# Walking a nanobody's interface with ferrous iron transport protein A

The target is ferrous iron transport protein A from Burkholderiales.

Target sequence: MRPEVSVPVTLDDALLRQPLQVDGIDVTGAPPEWATWLSDIGFVPGERVMLLHRAAMGGDPLVARIGLSTFALRRAEAACIQVSVPAGA

Starting nanobody, numbered sequentially along its chain: QVQLVESGGGLVQAGGSLRLSCAASGNIRDINIMGWYRQTPGSQRELVATILWIGGYIAGNTNYVDSVKGRFTISGDNAKNTVYLQMSSLKPEDTAVYYCNLETFSEYSDDSYTYWGQGTQVTVSS

Every structure here is computed, and every statement about binding is deduced from those models without any measurement.

## The CDR3 and CDR2 loops

Round 1 mutates the binder's glutamate 103 to leucine, phenylalanine 105 to leucine and serine 106 to tryptophan. Predicted affinity falls sharply, and the starting design remains the running best. In its CDR3 loop, Glu103 hydrogen-bonds to the target's His53 and Ala56 backbone, Phe105 rests against target His53 and Val63, and the Ser106 backbone bonds to target Arg17. The mutant cannot be placed reliably. Leucine cannot make glutamate's side-chain hydrogen bonds, which is one plausible cause.

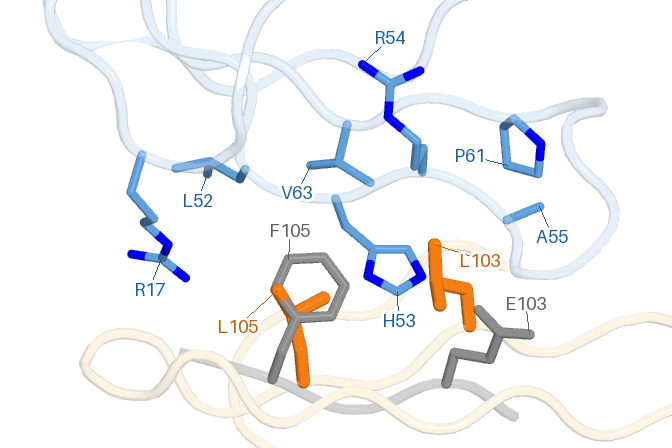
Glutamate 103 to leucine and phenylalanine 105 to leucine near target His53, Ala55 and Val63, with old side chains gray, new ones orange and target residues blue. The close-ups each come from a single predicted structure, whose polar contacts are dashed; the text follows the consensus of the predictions, so the two can differ.

Round 2 changes isoleucine 54 to valine, tyrosine 108 to aspartate and serine 112 to leucine. Predicted affinity is about the same, so nothing is kept. In CDR2, the shorter Val54 still reaches target Thr70. In CDR3, position 108 only grazes target Arg17 with either side chain, while Leu112 turns a faint contact with target His53 into fuller packing, without evident net benefit.

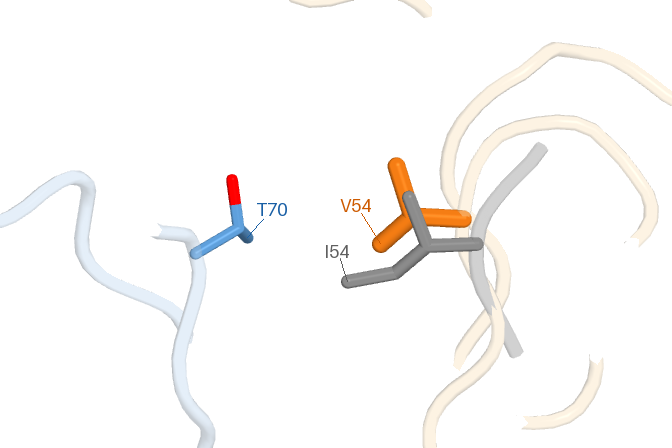
Isoleucine 54 to valine beside target Thr70.

Round 3 takes threonine 50 to glutamate, isoleucine 54 to glutamine and serine 109 to glutamate. The combination is computed to be strongly unfavorable. In the running best, Thr50 lies against target Pro61, Ile54 meets target Thr70, and the Ser109 backbone bonds to target Arg17. No dependable binding mode emerges for the mutant. A negative charge beside the target's nonpolar proline ring and acidic Asp60 may be especially costly.

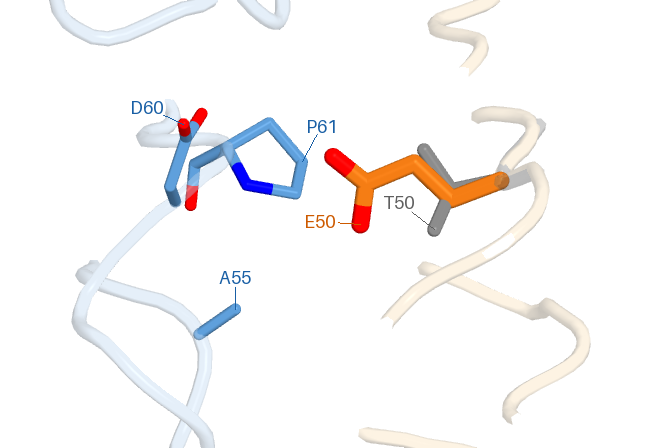
Threonine 50 to glutamate, overlaid on the earlier pose near target Ala55, Asp60 and Pro61.

In round 4, phenylalanine 105 to glutamine accompanies serine 106 to glutamate, and the modelled interface deteriorates greatly. Gln105 hydrogen-bonds to the backbone of target Leu52 but gives up the ring's packing against target His53 and Val63. Glu106 preserves the backbone bond to target Arg17. The likelier problem is therefore at 105, where a polar contact seems a poor exchange for covering nonpolar surface.

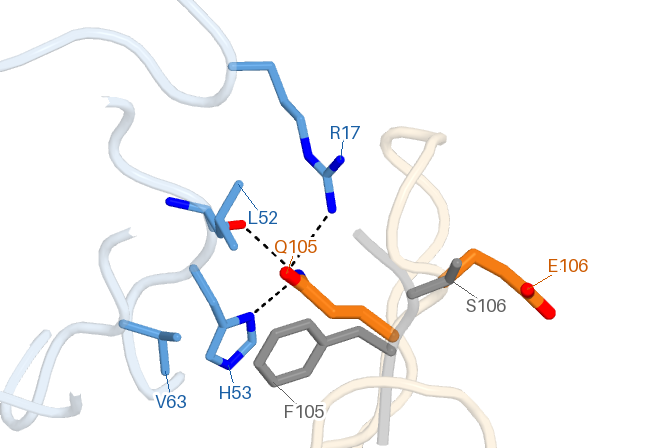
Phenylalanine 105 to glutamine and serine 106 to glutamate, with target Arg17, Leu52, His53 and Val63.

Round 5 introduces isoleucine 54 to proline, glycine 56 to asparagine and serine 112 to proline. Predicted affinity falls steeply, and the binder sits differently on the target. Position 54 loses target Thr70, position 56 still has no lasting partner, and Pro112 presses against target His53, which serine only brushed. Adding prolines and removing a glycine restrict the backbone, so altered loop shapes could be responsible.

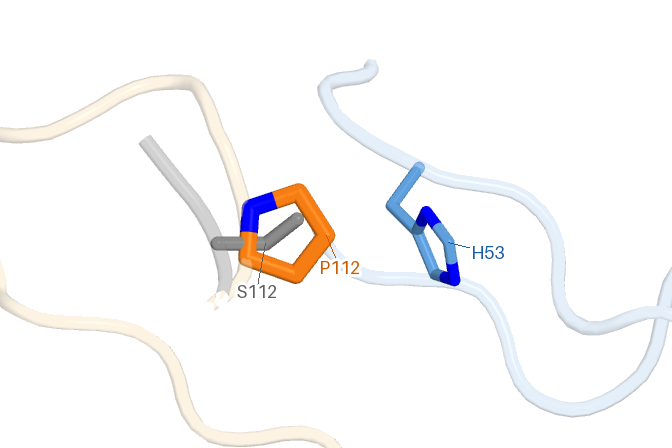
Serine 112 to proline beside target His53, with the old binder overlaid on the new pose.

## CDR2 and the target's strands

Round 6 mutates the binder's leucine 52 to methionine, serine 109 to tryptophan and aspartate 110 to tryptophan. The modelled interface deteriorates severely, leaving no trustworthy arrangement of the two chains. Binder Leu52 normally nestles among Val63, Thr70, Phe71 and Ala72 on the target's strands. Ser109 bonds to target Arg17 through its backbone, and Asp110 skims that arginine. Either a more flexible side chain at 52 or bulky rings in CDR3 could disturb the fit.

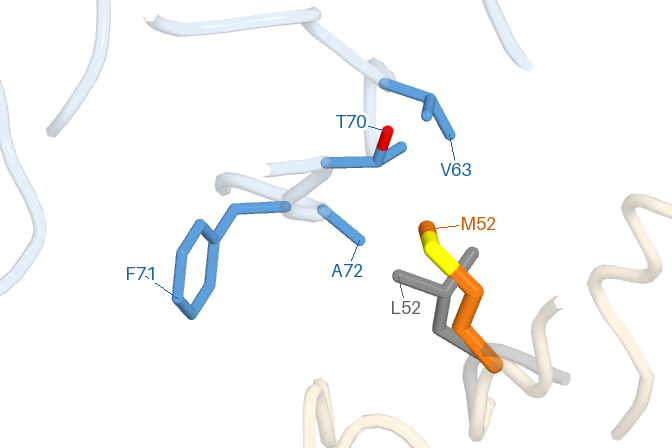
Binder leucine 52 to methionine, overlaid on the earlier pose with target Val63, Thr70, Phe71 and Ala72.

Round 7 pairs the binder's leucine 52 to phenylalanine with tyrosine 108 to phenylalanine. Predicted affinity falls a long way. Phe52 touches the same strand residues as leucine, and position 108 remains marginal at target Arg17. However, binder Leu47 and Thr50 both lose contact with target Pro61. The larger ring may prop the surfaces apart, a reminder to inspect a mutation's neighbors too.

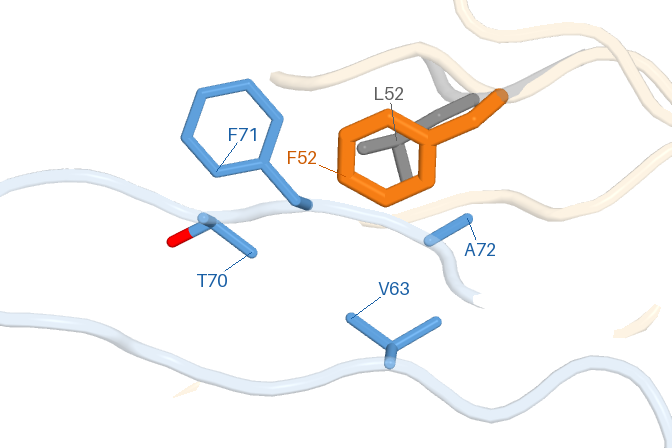
Binder leucine 52 to phenylalanine against target Val63, Thr70, Phe71 and Ala72.

Round 8, threonine 50 to valine with isoleucine 54 to valine, is computed to be unfavorable. The positions keep their respective target partners, Pro61 and Thr70. Val54 is part of the neutral set in round 2, so suspicion falls on Val50, which has threonine's shape but a methyl in place of its hydroxyl. The contacts do not show why that would matter.

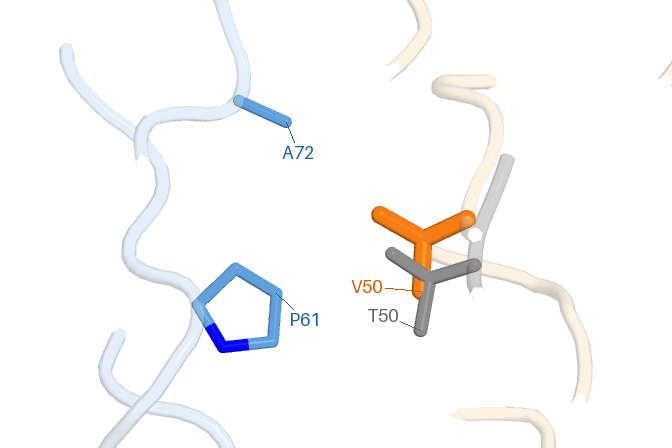
Threonine 50 to valine near target Pro61 and Ala72.

Round 9 combines the binder's leucine 52 to methionine with glutamate 107 to lysine. Predicted affinity falls heavily, and the mutant has no reliable placement. In the running best, Glu107 lies against the target's Leu52 and Arg65, forms a salt bridge with that arginine, and bonds through its backbone to target Arg17. Lysine would put like charges together. Met52 may also unsettle the strand contacts, so the causes cannot be separated.

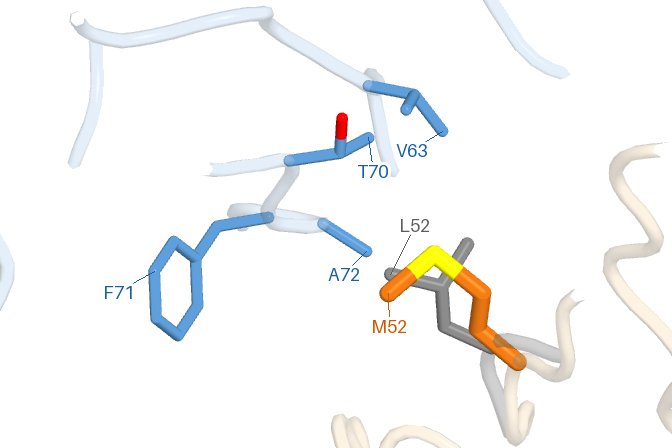
Binder leucine 52 to methionine, superimposed on the earlier pose beside target Val63, Thr70, Phe71 and Ala72.

## CDR3 beside target His53 and Arg17

Round 10 changes phenylalanine 105 to leucine and tyrosine 108 to phenylalanine. Predicted affinity holds roughly level, and neither mutation is carried forward. Leu105 keeps target His53 and trades target Val63 for target Leu52, while Phe108 still just brushes target Arg17. Binder Thr114 takes over from Glu103 in packing against target Ala56, and binder Leu52 loses target Val63. Set beside round 4, this suggests that position 105 needs hydrophobic character more than an aromatic ring.

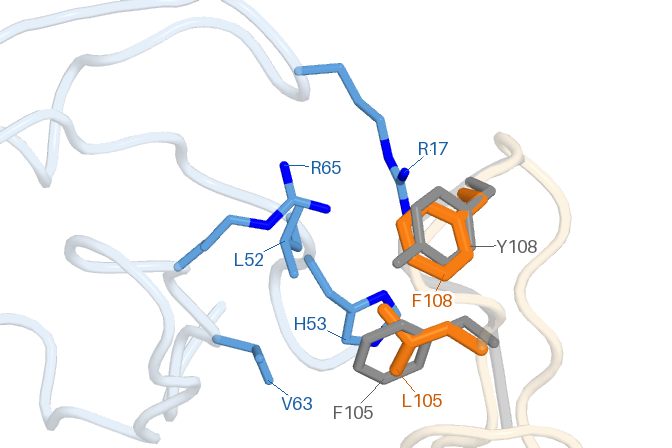
Phenylalanine 105 to leucine and tyrosine 108 to phenylalanine, with target Arg17, Leu52, His53, Val63 and Arg65.

Round 11 takes serine 106 to glutamate, serine 109 to alanine and aspartate 110 to serine. The modelled interface improves, and this design becomes the running best. Positions 106 and 109 keep their backbone bonds to target Arg17, position 110 still grazes it, and binder Leu52 loses target Val63. These contacts do not explain the gain, although moving a negative charge from 110 to 106 might suit the arginine. Glu106's presence here adds to the suspicion of Gln105 in round 4.

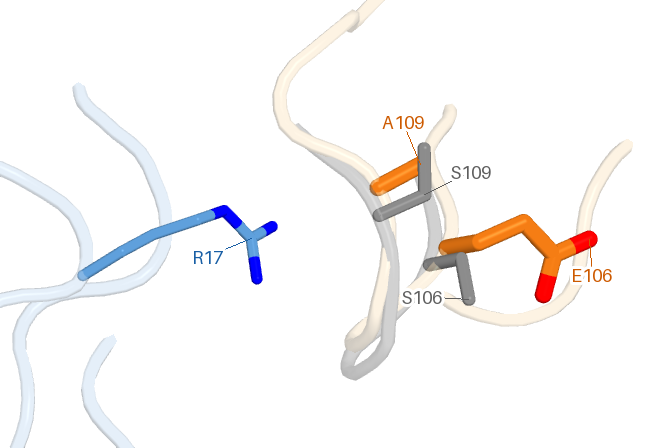
Serine 106 to glutamate and serine 109 to alanine around target Arg17.

## Around target Thr70, Pro61 and Arg65

Round 12 mutates the binder's leucine 52 to histidine and alanine 59 to serine. The pair is computed to be highly unfavorable. His52 retains leucine's contacts with target Thr70, Phe71 and Ala72 and adds a hydrogen bond to that threonine, while binder Ile33 gains target Val63. Position 59 has no stable contact before or after. Burying a polar ring on this largely nonpolar patch may cost more than the new bond repays.

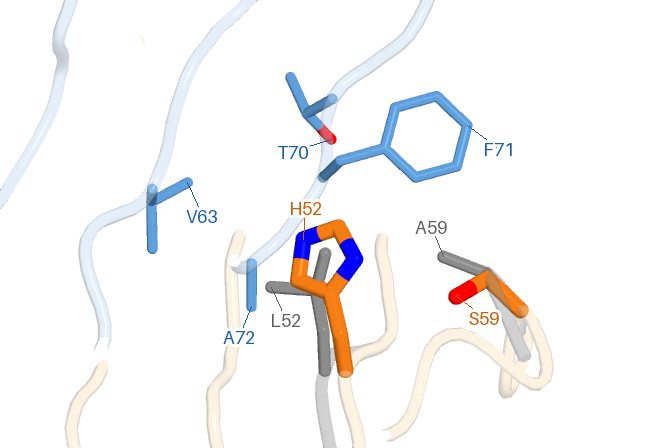
Binder leucine 52 to histidine and alanine 59 to serine, with target Val63, Thr70, Phe71 and Ala72.

With threonine 50 to glutamine and glutamate 107 to alanine in round 13, predicted affinity falls drastically. No credible bound arrangement remains to inspect. Alanine cannot sustain the salt bridge to target Arg65, and glutamine may be too long for threonine's place against target Pro61. Either change could account for the result.

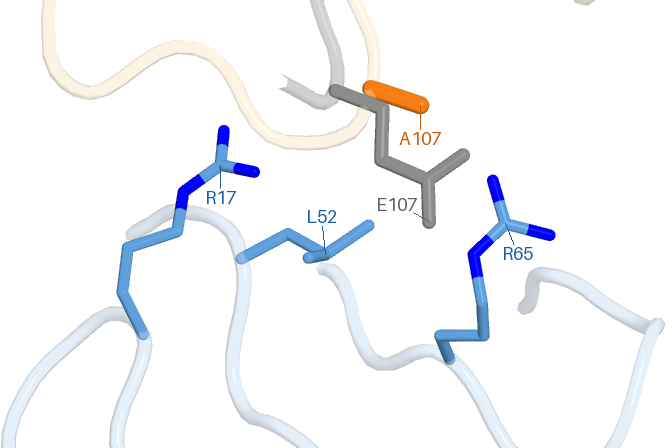
Glutamate 107 to alanine near target Arg17, Leu52 and Arg65.

Round 14 changes threonine 50 to isoleucine and serine 110 to asparagine, and the modelled interface deteriorates. Ile50 still meets target Pro61, and Asn110 stays at the fringe of target Arg17. Binder Ile33 gains target Val63, but binder Tyr37 loses a hydrogen bond that the running best makes to the backbone of target Asp60. As in round 8, a more hydrophobic residue at 50 appears to be no substitute for threonine.

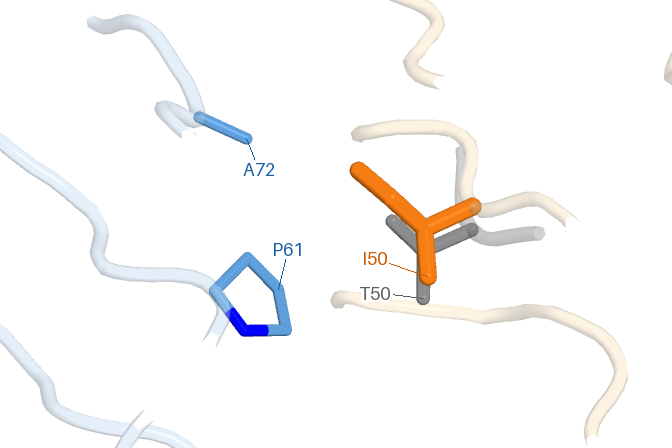
Threonine 50 to isoleucine near target Pro61 and Ala72.

Round 15 brings glutamate 107 to glutamine, alanine 109 to glutamine and serine 110 to aspartate. Predicted affinity falls far below the running best, and the binder's position becomes uncertain. The backbone bonds from 107 and 109 to target Arg17 can no longer be assessed. Asp110 merely restores the starting residue, whereas Gln107 keeps glutamate's size without its charge. That points toward the salt bridge with target Arg65, though the other mutations may contribute.

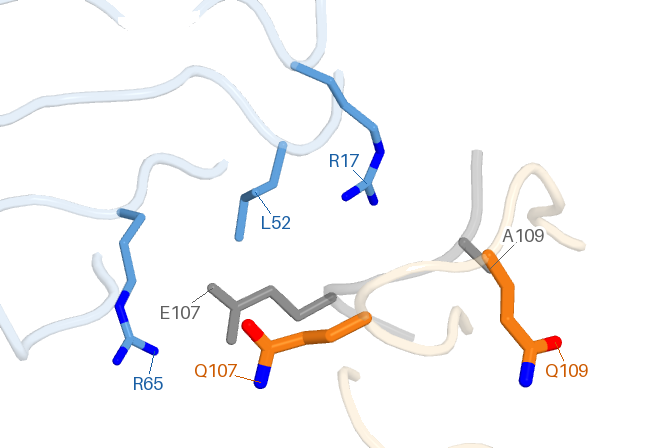
Glutamate 107 to glutamine and alanine 109 to glutamine, overlaid on the earlier pose with target Arg17, Leu52 and Arg65.

## CDR1 and its neighboring loops

Round 16 mutates isoleucine 33 to leucine and alanine 109 to serine. Predicted affinity rises, and both mutations enter the running best. Leu33 keeps target Pro61 and also reaches target Val63, which binder Leu52 touches again. The restored Ser109 keeps the backbone bond to target Arg17. Binder Tyr37 loses its bond to target Asp60, and binder Glu103 stops packing against target His53 while still hydrogen-bonding to it. Leucine's different branching may cover the nonpolar patch better, but its effect is not isolated.

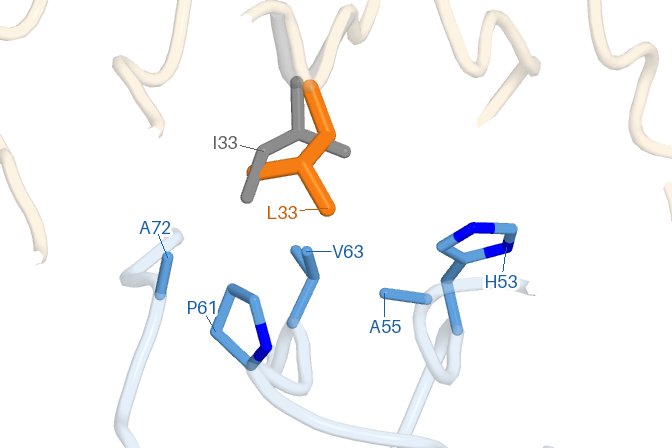
Isoleucine 33 to leucine among target His53, Ala55, Pro61, Val63 and Ala72.

Round 17 takes the binder's leucine 52 to tryptophan, isoleucine 54 to serine and serine 109 to glutamine. The modelled interface deteriorates sharply. Trp52 touches target Thr70 and Ala72 but loses target Val63 and Phe71, and Ser54 no longer holds target Thr70. Gln109 retains the backbone bond to target Arg17, so the damage probably lies in CDR2, with one side chain too large and another too small.

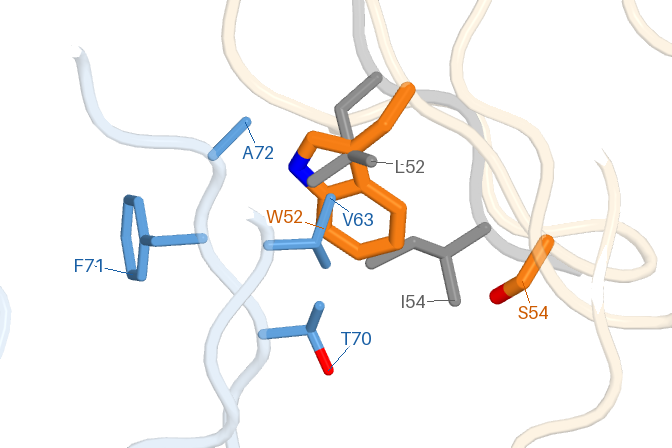
Binder leucine 52 to tryptophan and isoleucine 54 to serine, with target Val63, Thr70, Phe71 and Ala72.

Round 18 changes arginine 29 to histidine and tryptophan 53 to isoleucine. The pair is computed to be about neutral, and the running best stands. Neither binder position engages the target consistently, before or after, which probably explains why such large chemical changes matter so little.

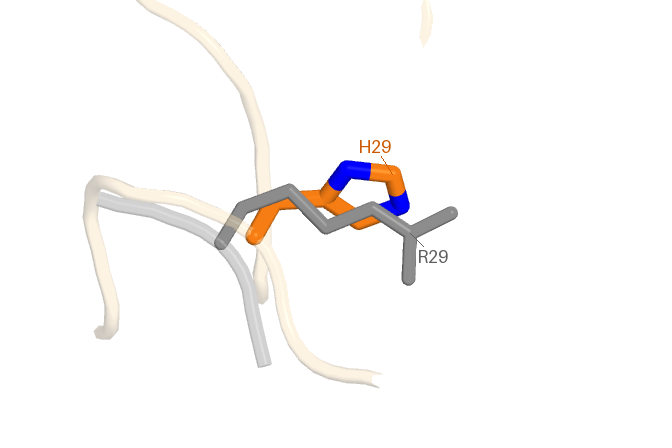
Arginine 29 to histidine, with no target residue close enough to draw.

## The whole interface

The best design overall comes from round 16. It differs from the start by isoleucine 33 to leucine, serine 106 to glutamate and aspartate 110 to serine. Its predicted affinity is far higher than the starting design's, although the interface is modelled with only moderate confidence.

Final sequence: QVQLVESGGGLVQAGGSLRLSCAASGNIRDINLMGWYRQTPGSQRELVATILWIGGYIAGNTNYVDSVKGRFTISGDNAKNTVYLQMSSLKPEDTAVYYCNLETFEEYSSDSYTYWGQGTQVTVSS

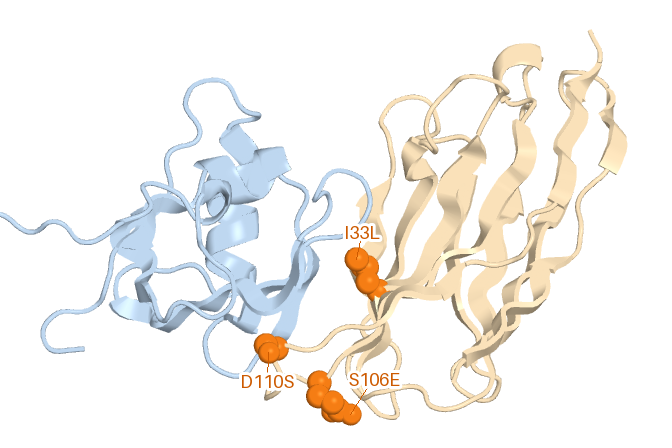
The final complex, with the target pale blue, the binder pale orange and side chains that differ from the start as orange spheres.

The predictions favor medium-sized aliphatic side chains over the target's Pro61, Val63, Thr70 and Phe71: leucine at binder positions 33 and 52, and isoleucine or perhaps valine at 54, alongside a small threonine at 50. The binder's framework, untested by mutation, also contributes. Tyr37 and Trp116 meet target Met57, Leu47 meets target Pro61, Asn61 bonds to the target's Ala72 backbone, and Asn63 lies against target Arg74.

In CDR3, the models favor Glu103 for hydrogen bonds to target His53 and Ala56, a hydrophobic residue at 105, and a negative Glu107 facing target Arg65. Target Arg17 is held by the backbone of binder residues 106, 107 and 109, which seems to leave some freedom of side chain at 106 and 109.

The predictions disfavor aromatic residues or methionine at binder position 52, longer or more hydrophobic residues at 50, glutamine at 105, loss of the negative charge at 103 or 107, and prolines or added tryptophans in the contacting loops. Each of these warnings is inferred from mutations made in combination.